# Reading a minibinder interface on a sigma 54 modulation protein

The target was a sigma 54 modulation protein / S30EA ribosomal protein from Gammaproteobacteria, possibly a single domain of it.

Target sequence: MHLQINPAQGVTVSEALEGHLRQRLETIERRFGDQLTRIEAYFTDVNGPKGGVNKQCKLEARPRGLDPVAAEHLSENAYDAASGAADRLEKVLDKRFGKLESRS

Starting minibinder, 89 residues: QRRLIRKLRRILRRLIRMLKELRKEPNLERAERKHRRIIALAVYGSKLAQKVKDPKKKRRFTRALVKIYKALDEIEAALKERRRARANQ

Structure prediction before any mutation:
């Protein structure tokens, strides 16, 4: 499974942020890596001039032979946004591949 | 949960200490190595913080780690500038 981290609008992707995201995706790679071609990550500052909850991480996973799935999370900082998006993506993938297994 | 929280507190204290030592490090190569080690430990701390069940404590650990990450980002920029300046001299 390949991880592609795209530069984002209003968010700088530092070495620390990239490392954090890679760590959060380790469980997904372990559980679903054989079934995914890649995961793309996007970070955006979603127009929060007063601060607060304005950083978004979107994760898009591309399963082999299936439509892409995505999850996103909005938070006050990019690190929590990445963590939340990874948690949500895992749940989406669990549903997608759990249903495929139960339809045997 | 008590063992996890105790471990996280130790990690946060170590991260703060390592940041102080990094800021005082005059050797660029050693500073760059310390920076990478602090990132690795902070990332591990984030992994553990996700396992905390108490939402109030989980939020406190997460916010503390965000401060660590912000400091690491500032230091990364400073280290890159030090290397650039040395290359020009």
């Amino acid at each position: 499974m390949h991880l592609q981290i795209n530069p984002a609008q209003g968010v700088t992707v530092s070495e620390a942020l990239e490392g954090h995201l890679r760590q959060r995706l380790e469980t997904i790679e372990r559980r679903f890596g054989d079934q995914l071609t890649r995961i793309e990550a996007y970070f955006t500052d979603v127009n929060g001039p007063k601060g607060g909850v304005n950083k978004q991480c979107k994760l898009e996973a591309r399963p082999r032979g299936l439509d892409p799935v995505a999850a996103e999370h909005l938070s006050e900082n990019a690190y929590d946004a990445a963590s939340g998006a990874a948690d949500r993506l895992e749940k989406v993938l669990d549903k997608r591949f759990g249903k495929l297994e139960s339809r045997s | 949960q008590r063992r996890l929280i105790r471990k996280l507190r130790r990690i946060l204290r170590r991260l703060i200490r390592m940041l102080k030592e990094l800021r005082k490090e005059p050797n660029l190569e050693r500073a760059e190595r310390k920076h990478r080690r602090i990132i690795a430990l902070a990332v591990y701390g984030s992994k553990l913080a996700q396992k905390v069940k108490d939402p109030k404590k989980k939020r406190r650990f997460t916010r503390a780690l965000v401060k660590i990450y912000k400091a690491l980002d500032e230091i990364e920029a400073a280290l890159k500038e030090r290397r650039r300046a040395r290359a020009n001299q």

The site comprised a target helix running from Glu15 through Glu26, Tyr79 and Asp80 on another helix, and the loop residues Ser14 and Asn77. The binder faced it with helices 2 and 3. Nothing was measured in a laboratory: structures were predicted, and each effect was judged from the model's score for the interface.

Mutations always refer to the binder, and "the parent" is the best design up to that point.

## 1. p.Val66Ile

The p.Val66Ile mutation was predicted to strengthen binding greatly and was carried forward. On helix 3, valine had contacted target Asn77; the longer isoleucine also reached Tyr79. The pose shifted: binder Lys47 gained a salt bridge to Glu26 and Gln50 a hydrogen bond to Gln23, while Val43 left His20. The gain may therefore have reflected repositioning as much as the extra carbon.

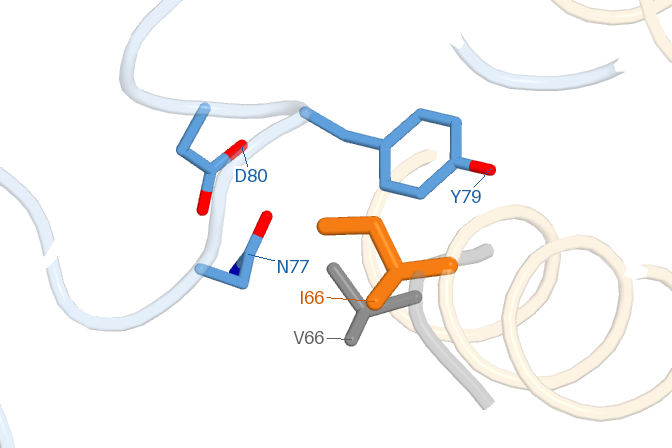
The p.Val66Ile mutation near Asn77, Tyr79 and Asp80, with the old side chain gray, the new one orange and target residues blue. Only one of the repeated predictions is pictured each time, with dashes for its possible hydrogen bonds; only those that persist from model to model count as bonds in the text.

## 2. p.Ser46Thr + p.Lys70Leu

This pair ranked higher and became the parent. Thr46, on helix 2, only grazed target His20 and Gln23, as serine had. On helix 3, position 70 traded a faint contact with Asn77 for one with Tyr79, and binder Ile66 loosened from Asn77. Leucine plausibly suited an aromatic neighbor better than lysine did, but neither mutation could be credited separately.

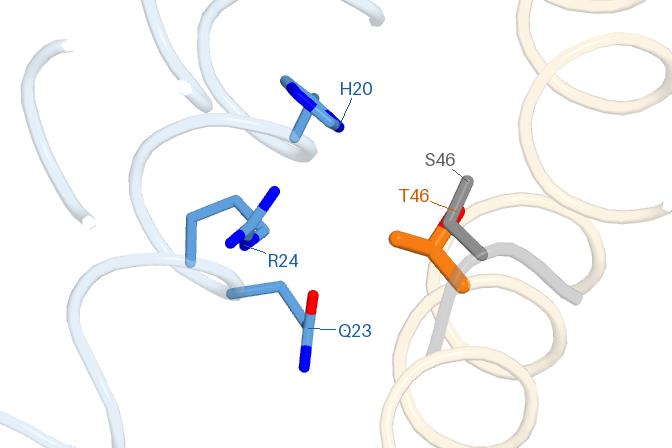
The p.Ser46Thr mutation beside target His20, Gln23 and Arg24.

## 3. p.Leu72Phe + p.Glu76Asn

Together, these helix 3 mutations scored far below the parent. Phe72 kept leucine's contact with target Ala16. Glu76 had lain against Ser14 and Glu15, hydrogen bonding to the latter's backbone despite their like charges; the shorter asparagine made no lasting contact. Some packing appeared elsewhere, but the binder's Ile39 contact with Ala16 and its polar links to Glu26 and Gln23 vanished. Lost reach or added bulk could have been responsible.

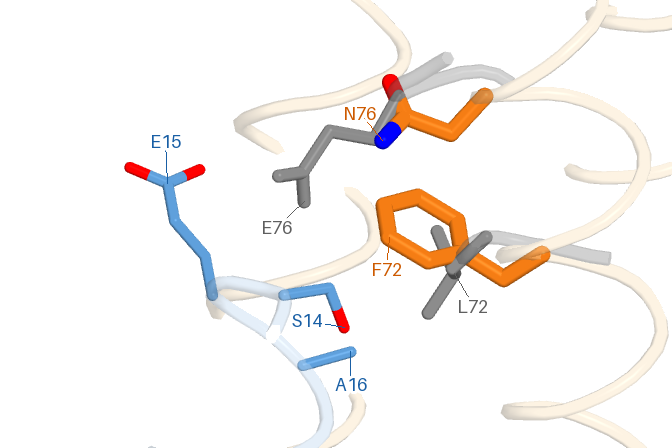
The p.Leu72Phe and p.Glu76Asn mutations near target Ser14, Glu15 and Ala16.

## 4. p.Lys47Gln

The p.Lys47Gln mutation was predicted to be neutral, so lysine stayed. Glutamine preserved the helix 2 contact with target Gln23 but gave up the salt bridge to Glu26. That ion pair apparently contributed little, as is common where water competes for charged groups.

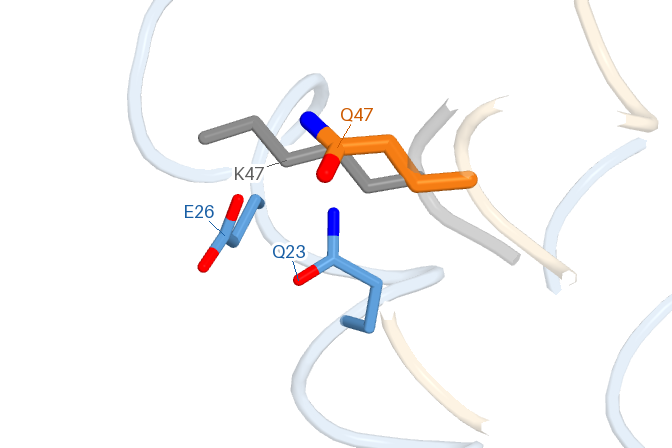
The p.Lys47Gln mutation with target Gln23 and Glu26.

## 5. p.Tyr69Trp

With p.Tyr69Trp, the design was far inferior by the score. Tyrosine on helix 3 had rested against target His20 and Tyr79, whereas the tryptophan variant could not be placed reliably. Its larger double ring may not have fitted against those two side chains.

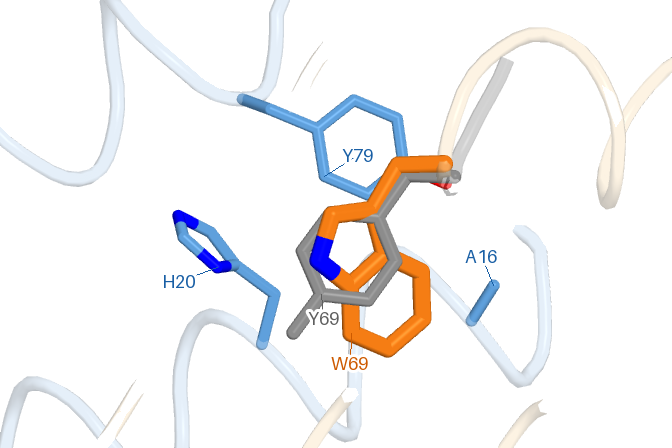
The p.Tyr69Trp mutation among target Ala16, His20 and Tyr79.

## 6. p.Ile39Met + p.Gln50Arg

This helix 2 combination was predicted to be strongly deleterious. Ile39 had covered target Glu15 and Ala16, while Gln50 had hydrogen bonded to Gln23 and touched Arg24. The variant had no dependable pose. Methionine's flexibility or a new positive charge near Arg24 might each explain the loss.

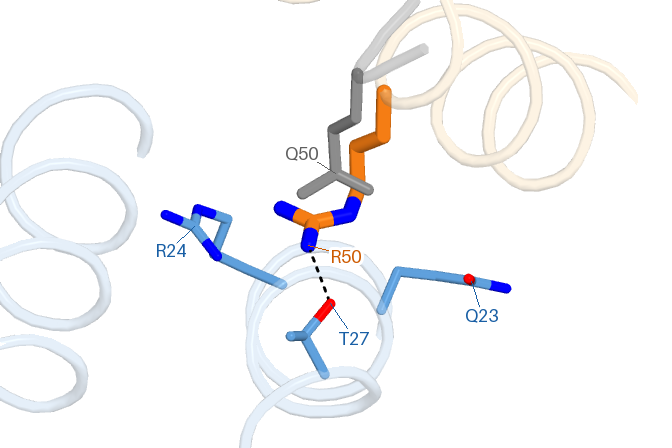
The p.Gln50Arg mutation near target Gln23, Arg24 and Thr27.

## 7. p.Ile66Val

The reversion p.Ile66Val scored above the parent and was kept. Both side chains merely brushed target Asn77, Tyr79 and Asp80, but binder Thr46 now settled against Gln23. Local contacts did not explain the gain. Since isoleucine had been favored in variant 1, the preference here seemed to depend on the surrounding sequence, which now included Thr46 and Leu70.

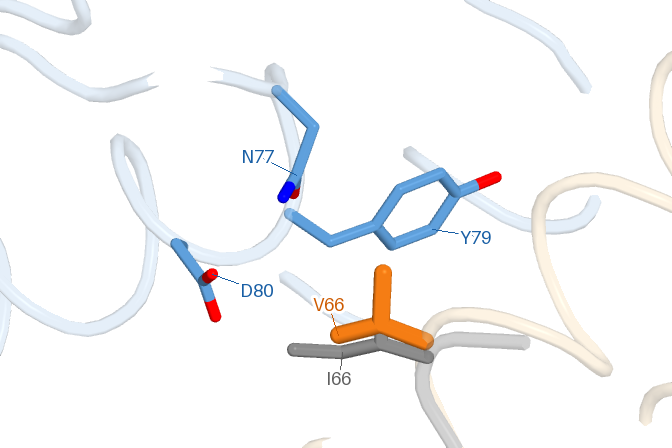
The p.Ile66Val mutation beside target Asn77, Tyr79 and Asp80.

## 8. p.Val66His

Introducing p.Val66His was predicted to weaken binding sharply. Valine had only skimmed target Asn77, Tyr79 and Asp80, yet histidine left the binder's placement uncertain. A polar ring was perhaps a poor substitute for a compact aliphatic group, even at a lightly contacting position.

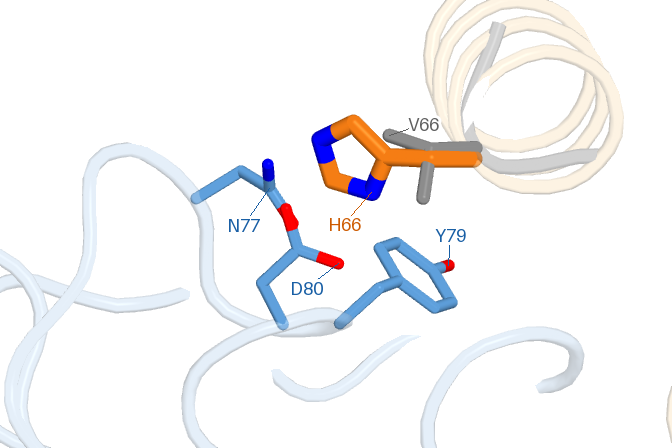
The p.Val66His variant laid onto the parent's pose, near target Asn77, Tyr79 and Asp80.

## 9. p.Asp73Asn

The p.Asp73Asn variant ranked far lower. Aspartate on helix 3 had hydrogen bonded to target Ser14 and Tyr79 and lain against the latter; with asparagine, no trustworthy pose emerged. The two residues are nearly the same size, which suggested a need for the carboxylate, whose two oxygens can both accept hydrogen bonds.

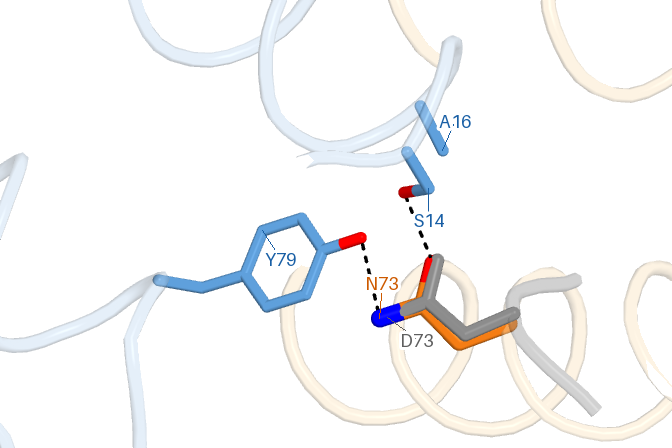
The p.Asp73Asn mutation with target Ser14, Ala16 and Tyr79.

## 10. p.Ile39Arg

A large loss of binding was predicted for p.Ile39Arg. Isoleucine's packing against target Glu15 and Ala16 gave way to an unresolved interface. Although arginine could in principle pair with Glu15, this spot appeared to favor a compact nonpolar side chain.

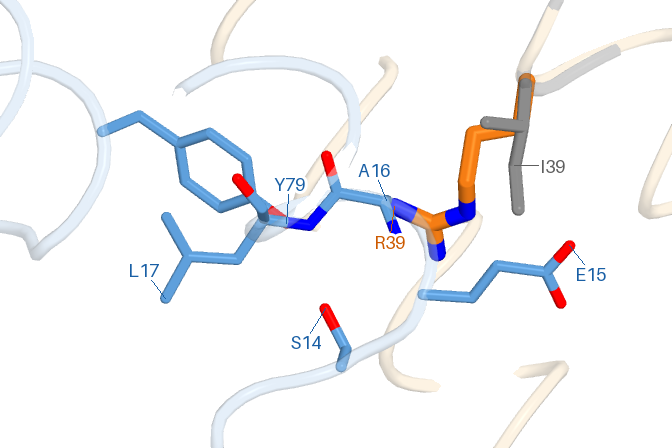
The p.Ile39Arg variant laid onto the parent's pose, near target Ser14 to Leu17 and Tyr79.

## 11. p.Lys47Glu + p.Leu70Arg

These mutations left the design far inferior by the score. Glu47 still touched target Gln23 but brought a negative charge near Glu26. Arg70 lost leucine's packing against Tyr79 and only grazed target Glu76 and Asn77. Elsewhere, the binder's own Glu76 gained contact with Glu15, and Thr46 left Gln23. Repulsion and lost nonpolar contact were both plausible causes.

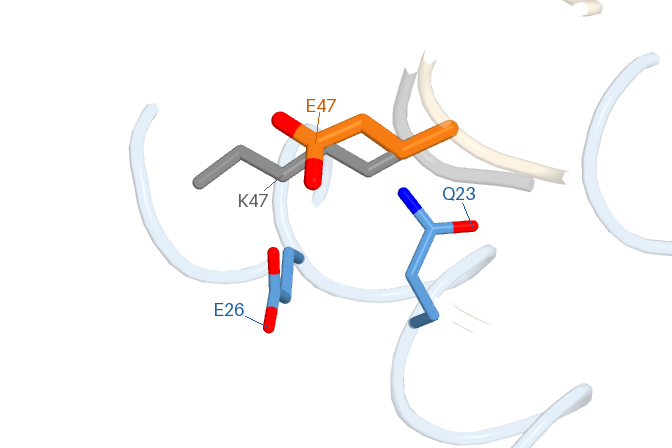
The p.Lys47Glu mutation beside target Gln23 and Glu26.

## 12. p.Thr46Ser + p.Gln50Arg

This variant scored well below the parent, by a large margin. The binder adopted a different pose: position 46 moved from target Gln23 to Asp80, and position 50 left Arg24 to hydrogen bond with His73 and form a salt bridge with Asp80. Attractive new contacts apparently did not compensate for the old arrangement. Arg50 had also featured in variant 6, but was never tested alone.

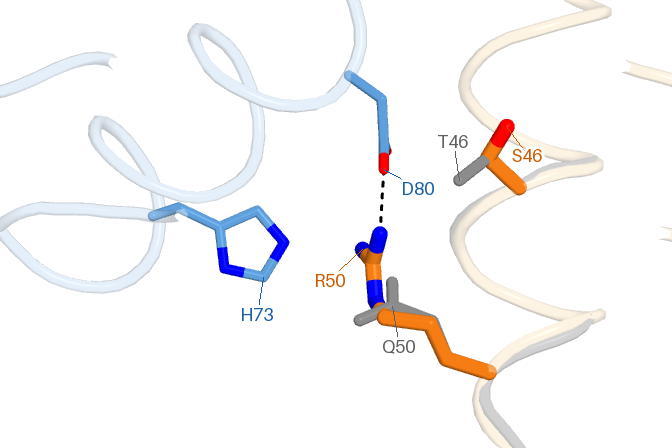
The p.Thr46Ser and p.Gln50Arg mutations near target His73 and Asp80, with the parent laid onto the new pose.

## 13. p.Ile39Tyr

The p.Ile39Tyr mutation was predicted to be highly deleterious. The parent's contacts with target Glu15 and Ala16 were replaced by no credible binding mode. As with arginine, the side chain may have been too large to sit so close to the target helix.

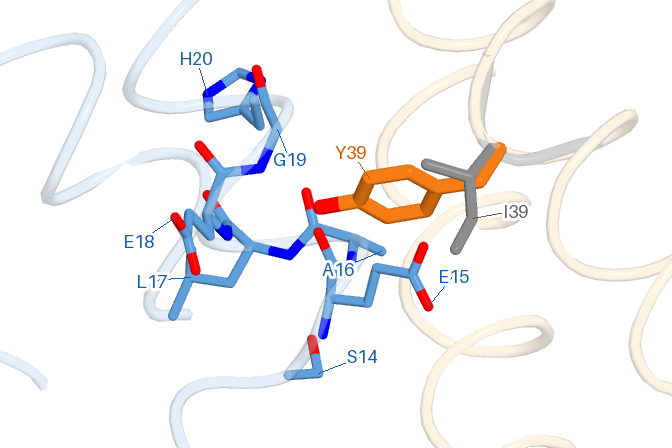
The p.Ile39Tyr variant laid onto the parent's pose, along target Ser14 to His20.

## 14. p.Val66Ser

With p.Val66Ser, the design ranked much lower. Of valine's light contacts with target Asn77, Tyr79 and Asp80, serine retained only the first. Such faint contacts hardly explained so large a drop, but both histidine and serine pointed to a need for a branched, nonpolar residue here.

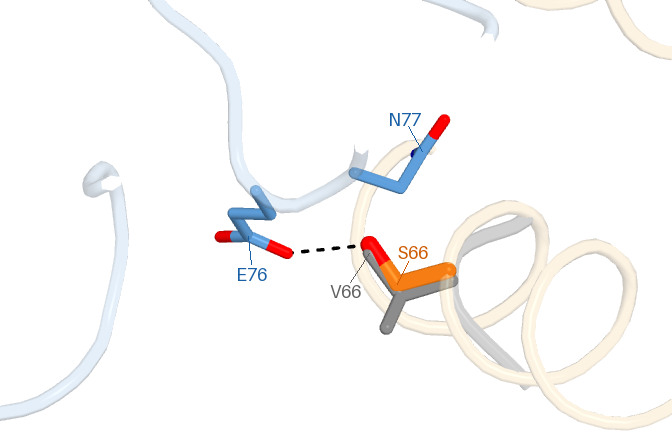
The p.Val66Ser mutation near target Glu76 and Asn77, with the parent laid onto the new pose.

## 15. p.Ile39Tyr + p.Leu70Lys

The pair was predicted to weaken binding severely. Ile39 had contacted target Glu15 and Ala16, and Leu70 had contacted Tyr79; the variant could not be positioned with confidence. Tyr39 alone had done the same, so little could be inferred about Lys70.

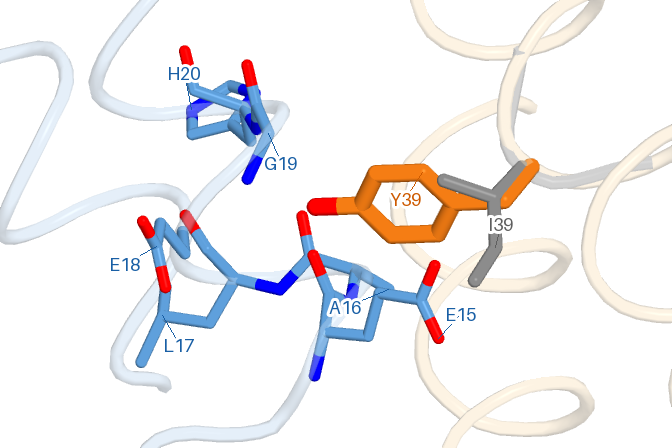
The p.Ile39Tyr mutation, with the variant laid onto the parent's pose, along target Glu15 to His20.

## 16. p.Thr46Asp + p.Leu70Met

This combination scored about level with the parent, which was retained. Asp46 exchanged threonine's packing against target Gln23 for a hydrogen bond to His20, and Met70 contacted Asn77 instead of Tyr79. Both positions may have been adaptable, or a gain at one may have offset a loss at the other.

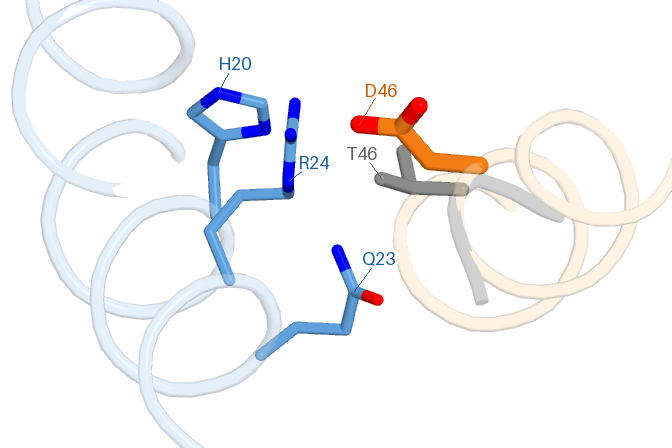
The p.Thr46Asp mutation beside target His20, Gln23 and Arg24.

## What the predictions favored

The best design was variant 7, which differed from the start only by p.Ser46Thr + p.Lys70Leu. It ranked far higher than the start and had a confidently predicted interface.

Final sequence: QRRLIRKLRRILRRLIRMLKELRKEPNLERAERKHRRIIALAVYGTKLAQKVKDPKKKRRFTRALVKIYLALDEIEAALKERRRARANQ

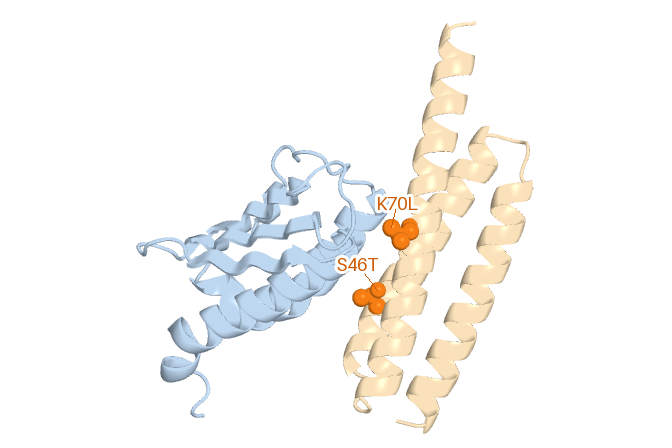
The final complex, with the target pale blue, the binder pale orange and side chains that differ from the start as orange spheres.

On binder helix 3, the predictions favored Asp73 hydrogen bonding to target Ser14 and Tyr79, Tyr69 against His20 and Tyr79, and a branched aliphatic residue at 66, finally valine. Leu70 added nonpolar contact with Tyr79, and Glu76 reached the Glu15 backbone, though neither was tested alone.

On helix 2, they favored compact, nonpolar Ile39 over target Glu15 and Ala16. Val43 met Gly19 and Gln23, Thr46 and Lys47 also met Gln23, and uncharged Gln50 lay against Arg24. Position 47 did not need a positive charge.

The clearest things to avoid were arginine or tyrosine at 39, histidine or serine at 66, tryptophan at 69 and asparagine at 73. Arg50, Glu47, Arg70, Met39, Phe72 and Asn76 were suspect, but scored poorly only in pairs.